# Nanobody substitutions against a bacterial DUF6915 protein

A helical lysine, flanked by glutamates on the neighbouring turns, marked the modelled binding site on the target, a bacterial DUF6915 domain-containing protein. Another helical stretch and a short proline-containing loop lay alongside it. All structures and binding effects described here came from computation, not experiment.

Target sequence: MKFEEHCQESIELFGAPWPEVHKWLDEFAGQEPYGMRHRHLRHHEEGIAEAGRLFGKDAEAVARQHILSDLKLEGWTESDPFPKNSEHYRKIGLW

Starting nanobody (VHH): QWQLVESGGGLVQAGGSLRLSCTASGFTLGDYWVAWYRQTAGNEREWVAFITDGGFTAYAKSVKGRFTISRDNAKNTVYLQMNSLKPEDTAVYYCATVPWGDDRPGPGWYWGQGTPVTVSS

Numbering was sequential along each chain and followed no antibody convention. Each round tested a substitution in the parent, the best design up to that point.

## Round 1: F50N

Binder F50, in CDR2, rested against target P17 and P19. When F50N was introduced, the prediction was looser binding, and the parent was kept. The variant could not be placed reliably on the target, so its contacts were unknown. A small polar amide was presumably a poor replacement for an aromatic face against the proline rings.

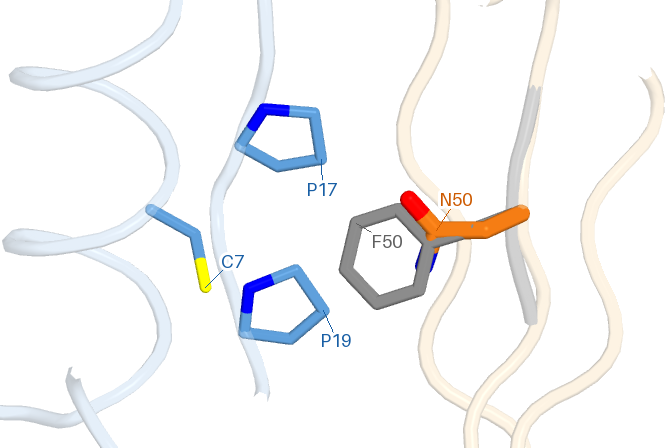
F50N laid onto the parent's pose near target C7, P17 and P19, with the old side chain gray, the new one orange and target residues blue. In every panel, a dashed line is a polar contact in that particular model; the text follows the consensus of the predictions, so the two can differ.

## Round 2: V98L

Binder V98, in CDR3, touched target E20. The predicted effect of V98L on binding was an improvement, and the variant became the parent. In a shifted pose, L98 reached target P19 and K23 as well as E20, while binder P107 met target F55 and binder W109 met target P19. The longer side chain probably filled this space better, outweighing any repulsion from binder E44, now near target D58.

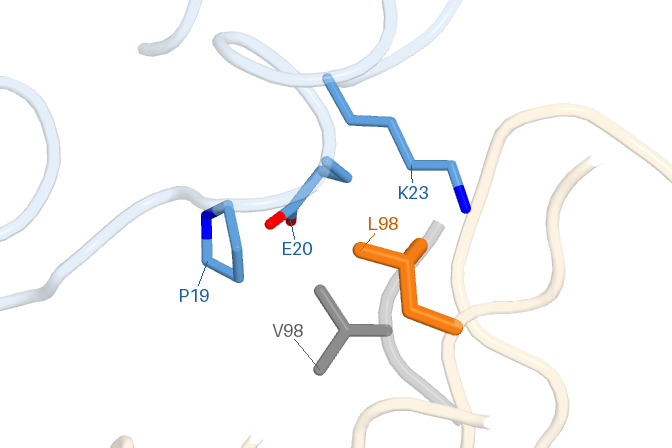
V98L with target P19, E20 and K23, the old binder laid onto the new pose.

## Round 3: W109Y

Binder W109, in CDR3, lay against target P19 and E20 and hydrogen-bonded to E20. Once W109Y was considered, binding was expected to decrease, so tryptophan stayed. Tyrosine preserved both interactions with E20 but missed P19. The pose moved, and binder L98 lost target E20 and K23, suggesting that a hydrogen bond could not make up for the smaller ring.

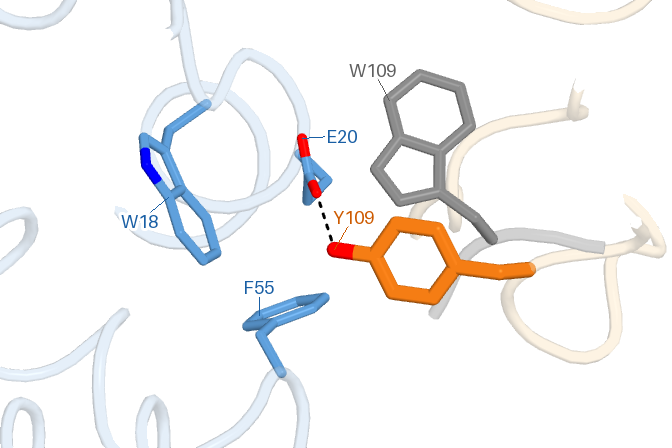
W109Y with target W18, E20 and F55, the old binder laid onto the new pose.

## Round 4: W100Q

Binder W100, in CDR3, leaned on target K23. Per the model, W100Q probably did not alter affinity, and the parent stood. Glutamine also lay against K23, so this contact apparently needed no aromatic ring.

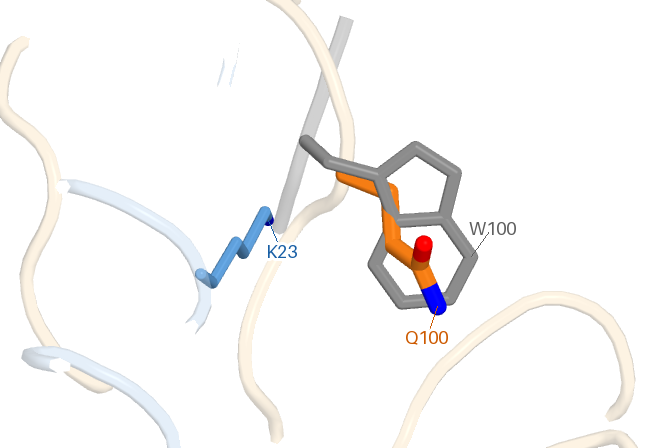
W100Q beside target K23.

## Round 5: G108D

Binder G108, in CDR3, only grazed target F55. After G108D, the binder was predicted to bind as before, and the substitution was not adopted. Aspartate found no lasting partner, although the backbone of binder P105 gained a hydrogen bond to target W24, and binder P107 met target K23 and W24. The contacts did not explain why these gains brought no benefit.

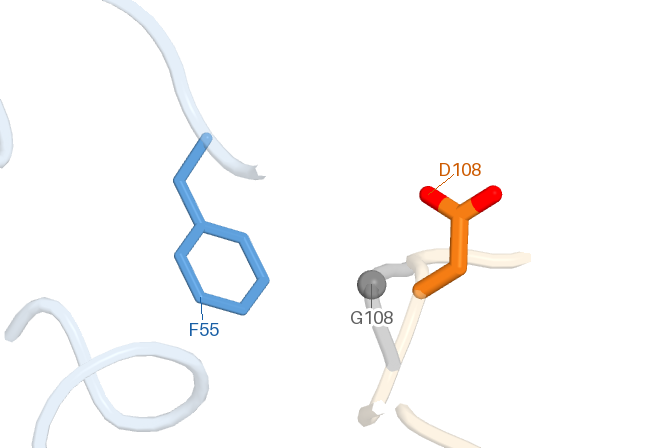
G108D beside target F55.

## Round 6: W109A

W109A removed the binder indole that contacted target P19 and E20. With this substitution introduced, the model showed looser binding, and the parent was retained. Alanine made no persistent contact, the pose shifted, and binder L98 again lost target E20 and K23. Binder E44 moved away from target D58, but any electrostatic relief seemed too small to offset the losses.

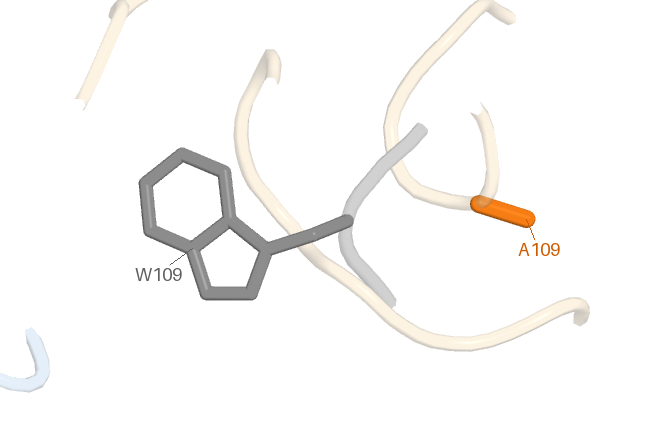
W109A, the old binder laid onto the new pose, with no target residue close enough to draw.

## Round 7: L98I

Binder L98 sat among target P19, E20 and K23. The computed effect of L98I, judged against the parent, was a reduction in binding, so leucine stayed. In an altered pose, isoleucine touched only P19, and binder W109 lost both its P19 contact and its hydrogen bond to E20. Binder E44 also left the vicinity of target D58. Isoleucine, like valine, branches next to the backbone, which suggested that shape mattered here beyond hydrophobicity.

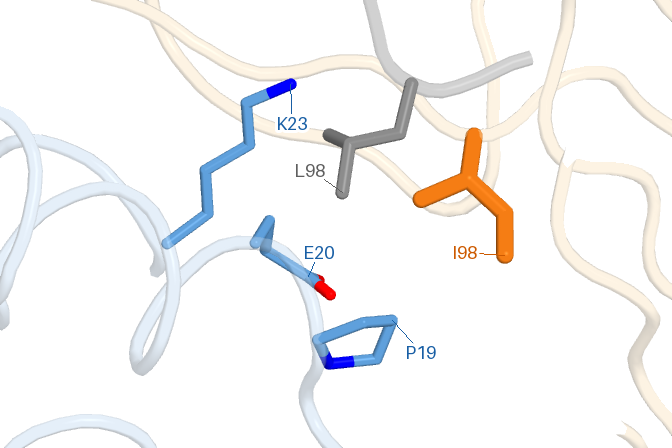
L98I among target P19, E20 and K23.

## Round 8: W33D

Binder W33, in CDR1, covered target F3, P19 and K23. Once W33D was considered, binding was expected to increase, and this variant became the parent. Aspartate exchanged that packing for a salt bridge with K23, while binder W100 gained contact with target E27. Pairing with the lysine's positive charge was apparently worth more than the bulky ring.

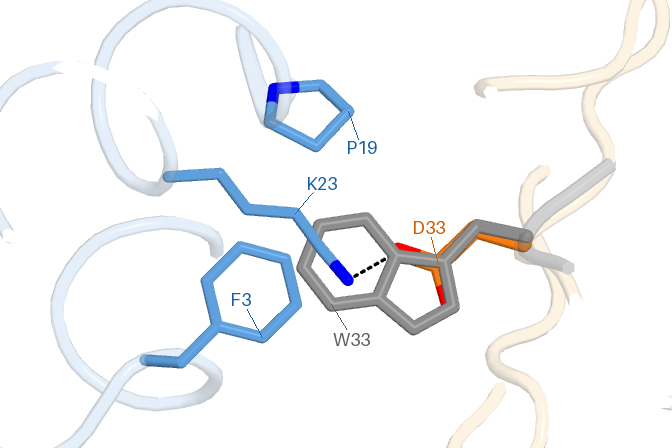
W33D with target F3, P19 and K23.

## Round 9: G106A

Binder G106, in CDR3, had no consistent partner on the target. According to the model, G106A probably left affinity unchanged, and it was not carried forward. Alanine likewise stayed clear of the target, so its methyl group presumably had little to gain or disturb.

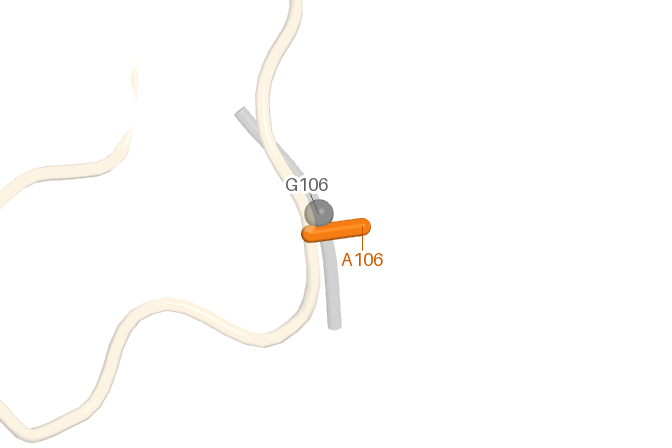
G106A, with no target residue near enough to show.

## Round 10: W109F

Binder W109 still contacted target P19 and donated a hydrogen bond to E20. After W109F, the binder was predicted to bind far more loosely, and the parent remained. Phenylalanine merely brushed E20 in a shifted pose. Binder L98 lost target E20 and K23, and binder W100 lost target E27. A smaller ring with no hydrogen-bond donor seemed unable to hold CDR3 in place.

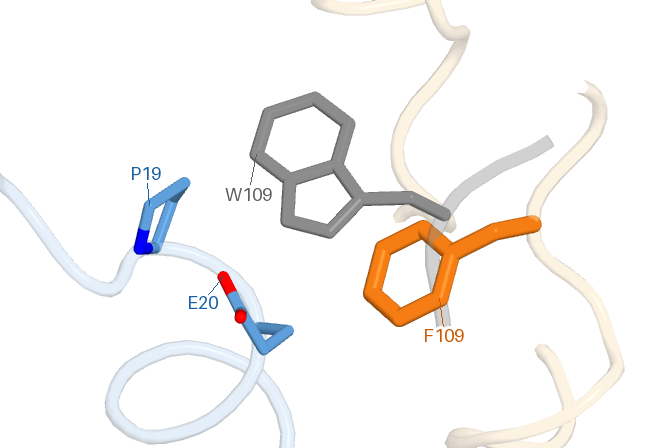
W109F beside target P19 and E20.

## Round 11: G108F

Binder G108 made only glancing contact with target F55. When G108F was introduced, the prediction was tighter binding, making this variant the parent. Phenylalanine settled against target L54 and F55, while binder P107 left F55 for target E20, K23 and W24. Covering the hydrophobic patch probably explained the gain, since aspartate had brought similar P107 contacts without benefit.

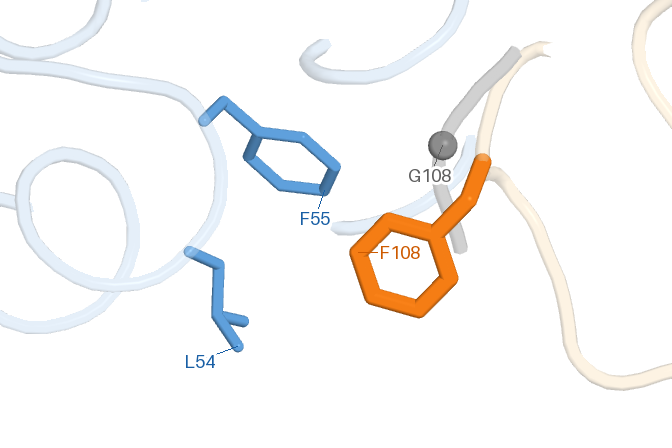
G108F beside target L54 and F55.

## Round 12: W109S

W109S put a short hydroxyl side chain where the binder's indole met target P19 and E20. Its predicted effect on binding was a large reduction, and the parent was kept. Serine did not stably engage the target, and the pose moved, separating binder L98 from target E20 and K23, and binder W100 from target E27. Although serine can donate a hydrogen bond, it was probably too short to reach E20.

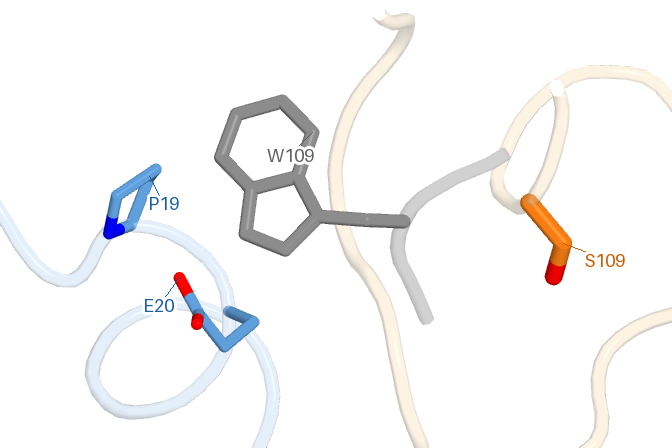
W109S with target P19 and E20.

## Round 13: W100Y

In this parent, binder W100 spanned target K23 and E27. Once W100Y was considered, binding was expected to stay level, and tryptophan was retained. Tyrosine kept K23 but not E27, and binder E44 drew near the like-charged target D58. Neither difference appeared to matter much.

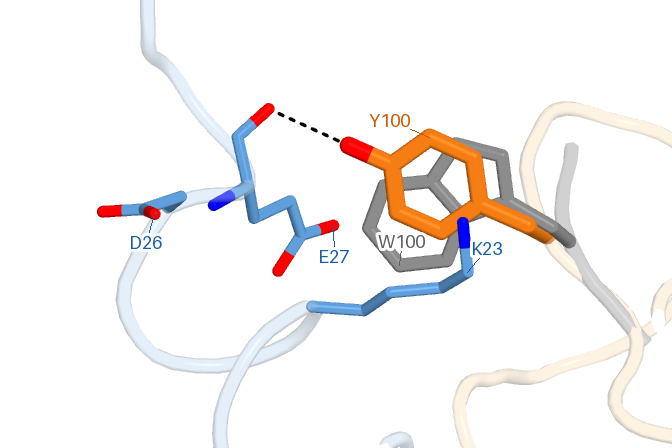
W100Y with target K23, D26 and E27.

## Round 14: D31N

Binder D31, in CDR1, made no sustained contact with the target. Per the model, D31N probably did not change affinity, so the parent stood. Asparagine was equally unengaged, and binder E44 again approached target D58. The charge at position 31 seemed dispensable, as might be expected without a partner.

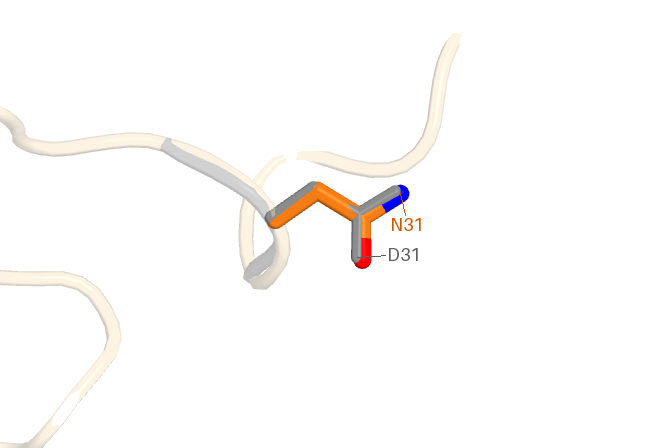
D31N, with no target residue within drawing distance.

## Round 15: T52S

Binder T52, in CDR2, lightly brushed target F3. After T52S, the binder was predicted to bind much as before, and threonine stayed. Serine kept the same faint contact, although binder L98 lost its contact with target K23. The threonine methyl group probably contributed little.

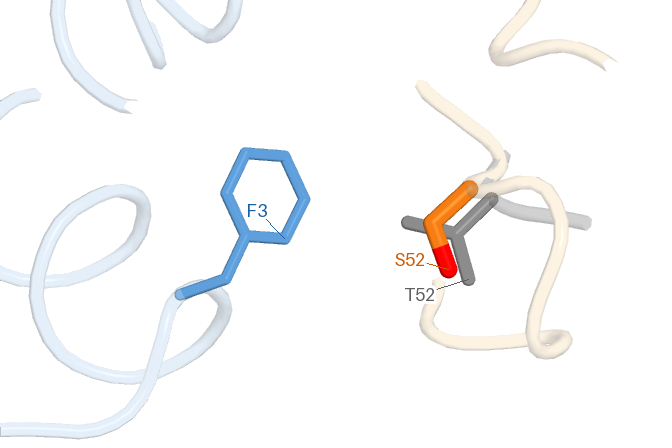
T52S beside target F3.

## Round 16: W100L

W100L placed an aliphatic side chain where the binder touched target K23 and E27. With it introduced, the model showed steady binding, and the parent was unchanged. Leucine contacted only K23, as glutamine and tyrosine had, suggesting that any of these side chains covered the lysine adequately.

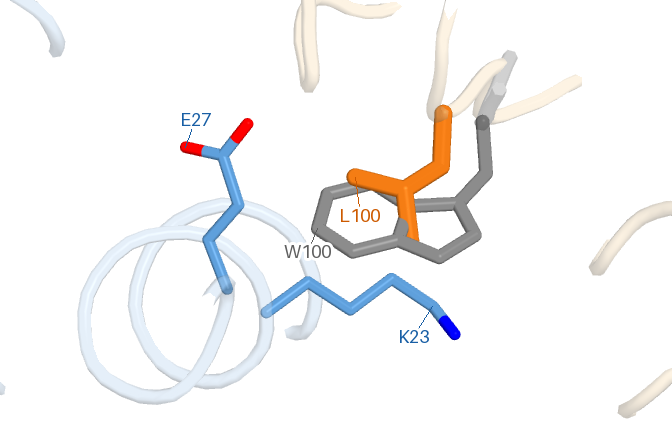
W100L with target K23 and E27.

## Round 17: L98W

Binder L98 filled the space beside target P19, E20 and K23. The computed effect of L98W was a large reduction in binding, and leucine was kept. Tryptophan retained E20 and K23 but lost P19, and binder P107 came away from target E20, K23 and W24. The indole was probably too bulky to let the rest of CDR3 lie against the helix.

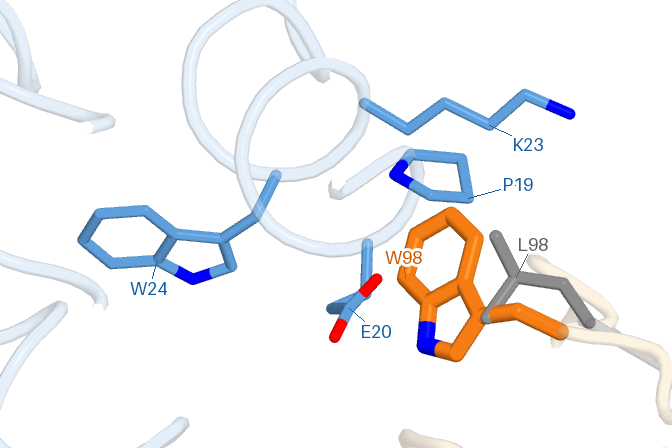
L98W with target P19, E20, K23 and W24.

## Round 18: F50H

Binder F50 by now contacted target F3, C7, P17 and P19. Once F50H was considered, binding was expected to decrease, and the parent was retained. Histidine kept the prolines but lost F3 and C7, and the salt bridge from binder D33 to target K23 disappeared. As with asparagine, a smaller, more polar side chain seemed ill suited to this nonpolar surface.

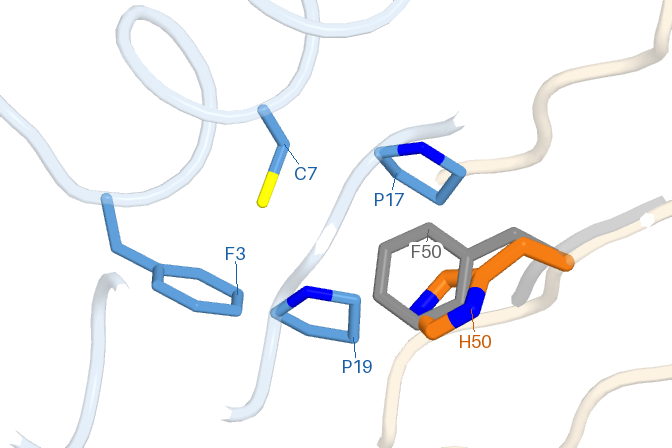
F50H with target F3, C7, P17 and P19.

## The final design

The best design in the series carried W33D/V98L/G108F. It was predicted to bind far better than the start, and its interface was modelled with confidence.

Final sequence: QWQLVESGGGLVQAGGSLRLSCTASGFTLGDYDVAWYRQTAGNEREWVAFITDGGFTAYAKSVKGRFTISRDNAKNTVYLQMNSLKPEDTAVYYCATLPWGDDRPGPFWYWGQGTPVTVSS

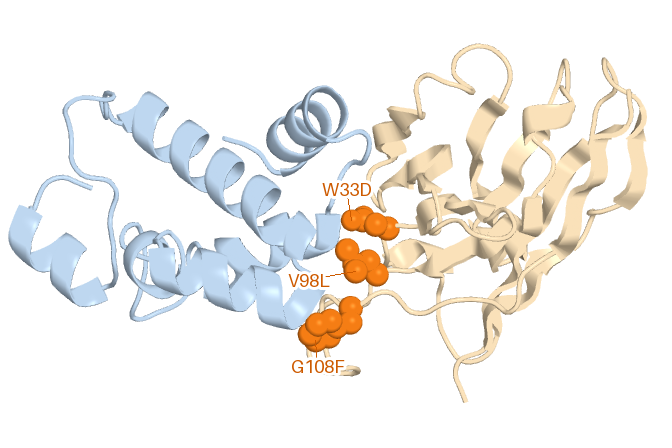
The final complex, with the target pale blue, the binder pale orange and the W33D/V98L/G108F side chains as orange spheres.

## What the predictions favored

The predictions favored a close CDR3 fit around target P19, E20 and K23. Binder position 109 needed tryptophan, the only residue tried that both covered P19 and hydrogen-bonded to E20. Position 98 did best with leucine, ahead of β-branched valine and isoleucine and bulky tryptophan. These positions seemed to support each other, since changing one usually altered the other's contacts.

Around that core, the predictions favored aspartate at binder position 33 to pair with target K23, phenylalanine at 108 to cover target L54 and F55, and phenylalanine at 50 against target F3, C7, P17 and P19. Binder position 100 accepted varied side chains, and conservative substitutions at 31, 52 and 106 were neutral. Other contacts were never varied: binder framework W47 on target I11, A16 and P17, binder F56 on target E4, and binder P107 on target E20, K23 and W24.

For predicted affinity, the binder substitutions to avoid were smaller side chains at 109, β-branched or oversized ones at 98, and polar ones at 50.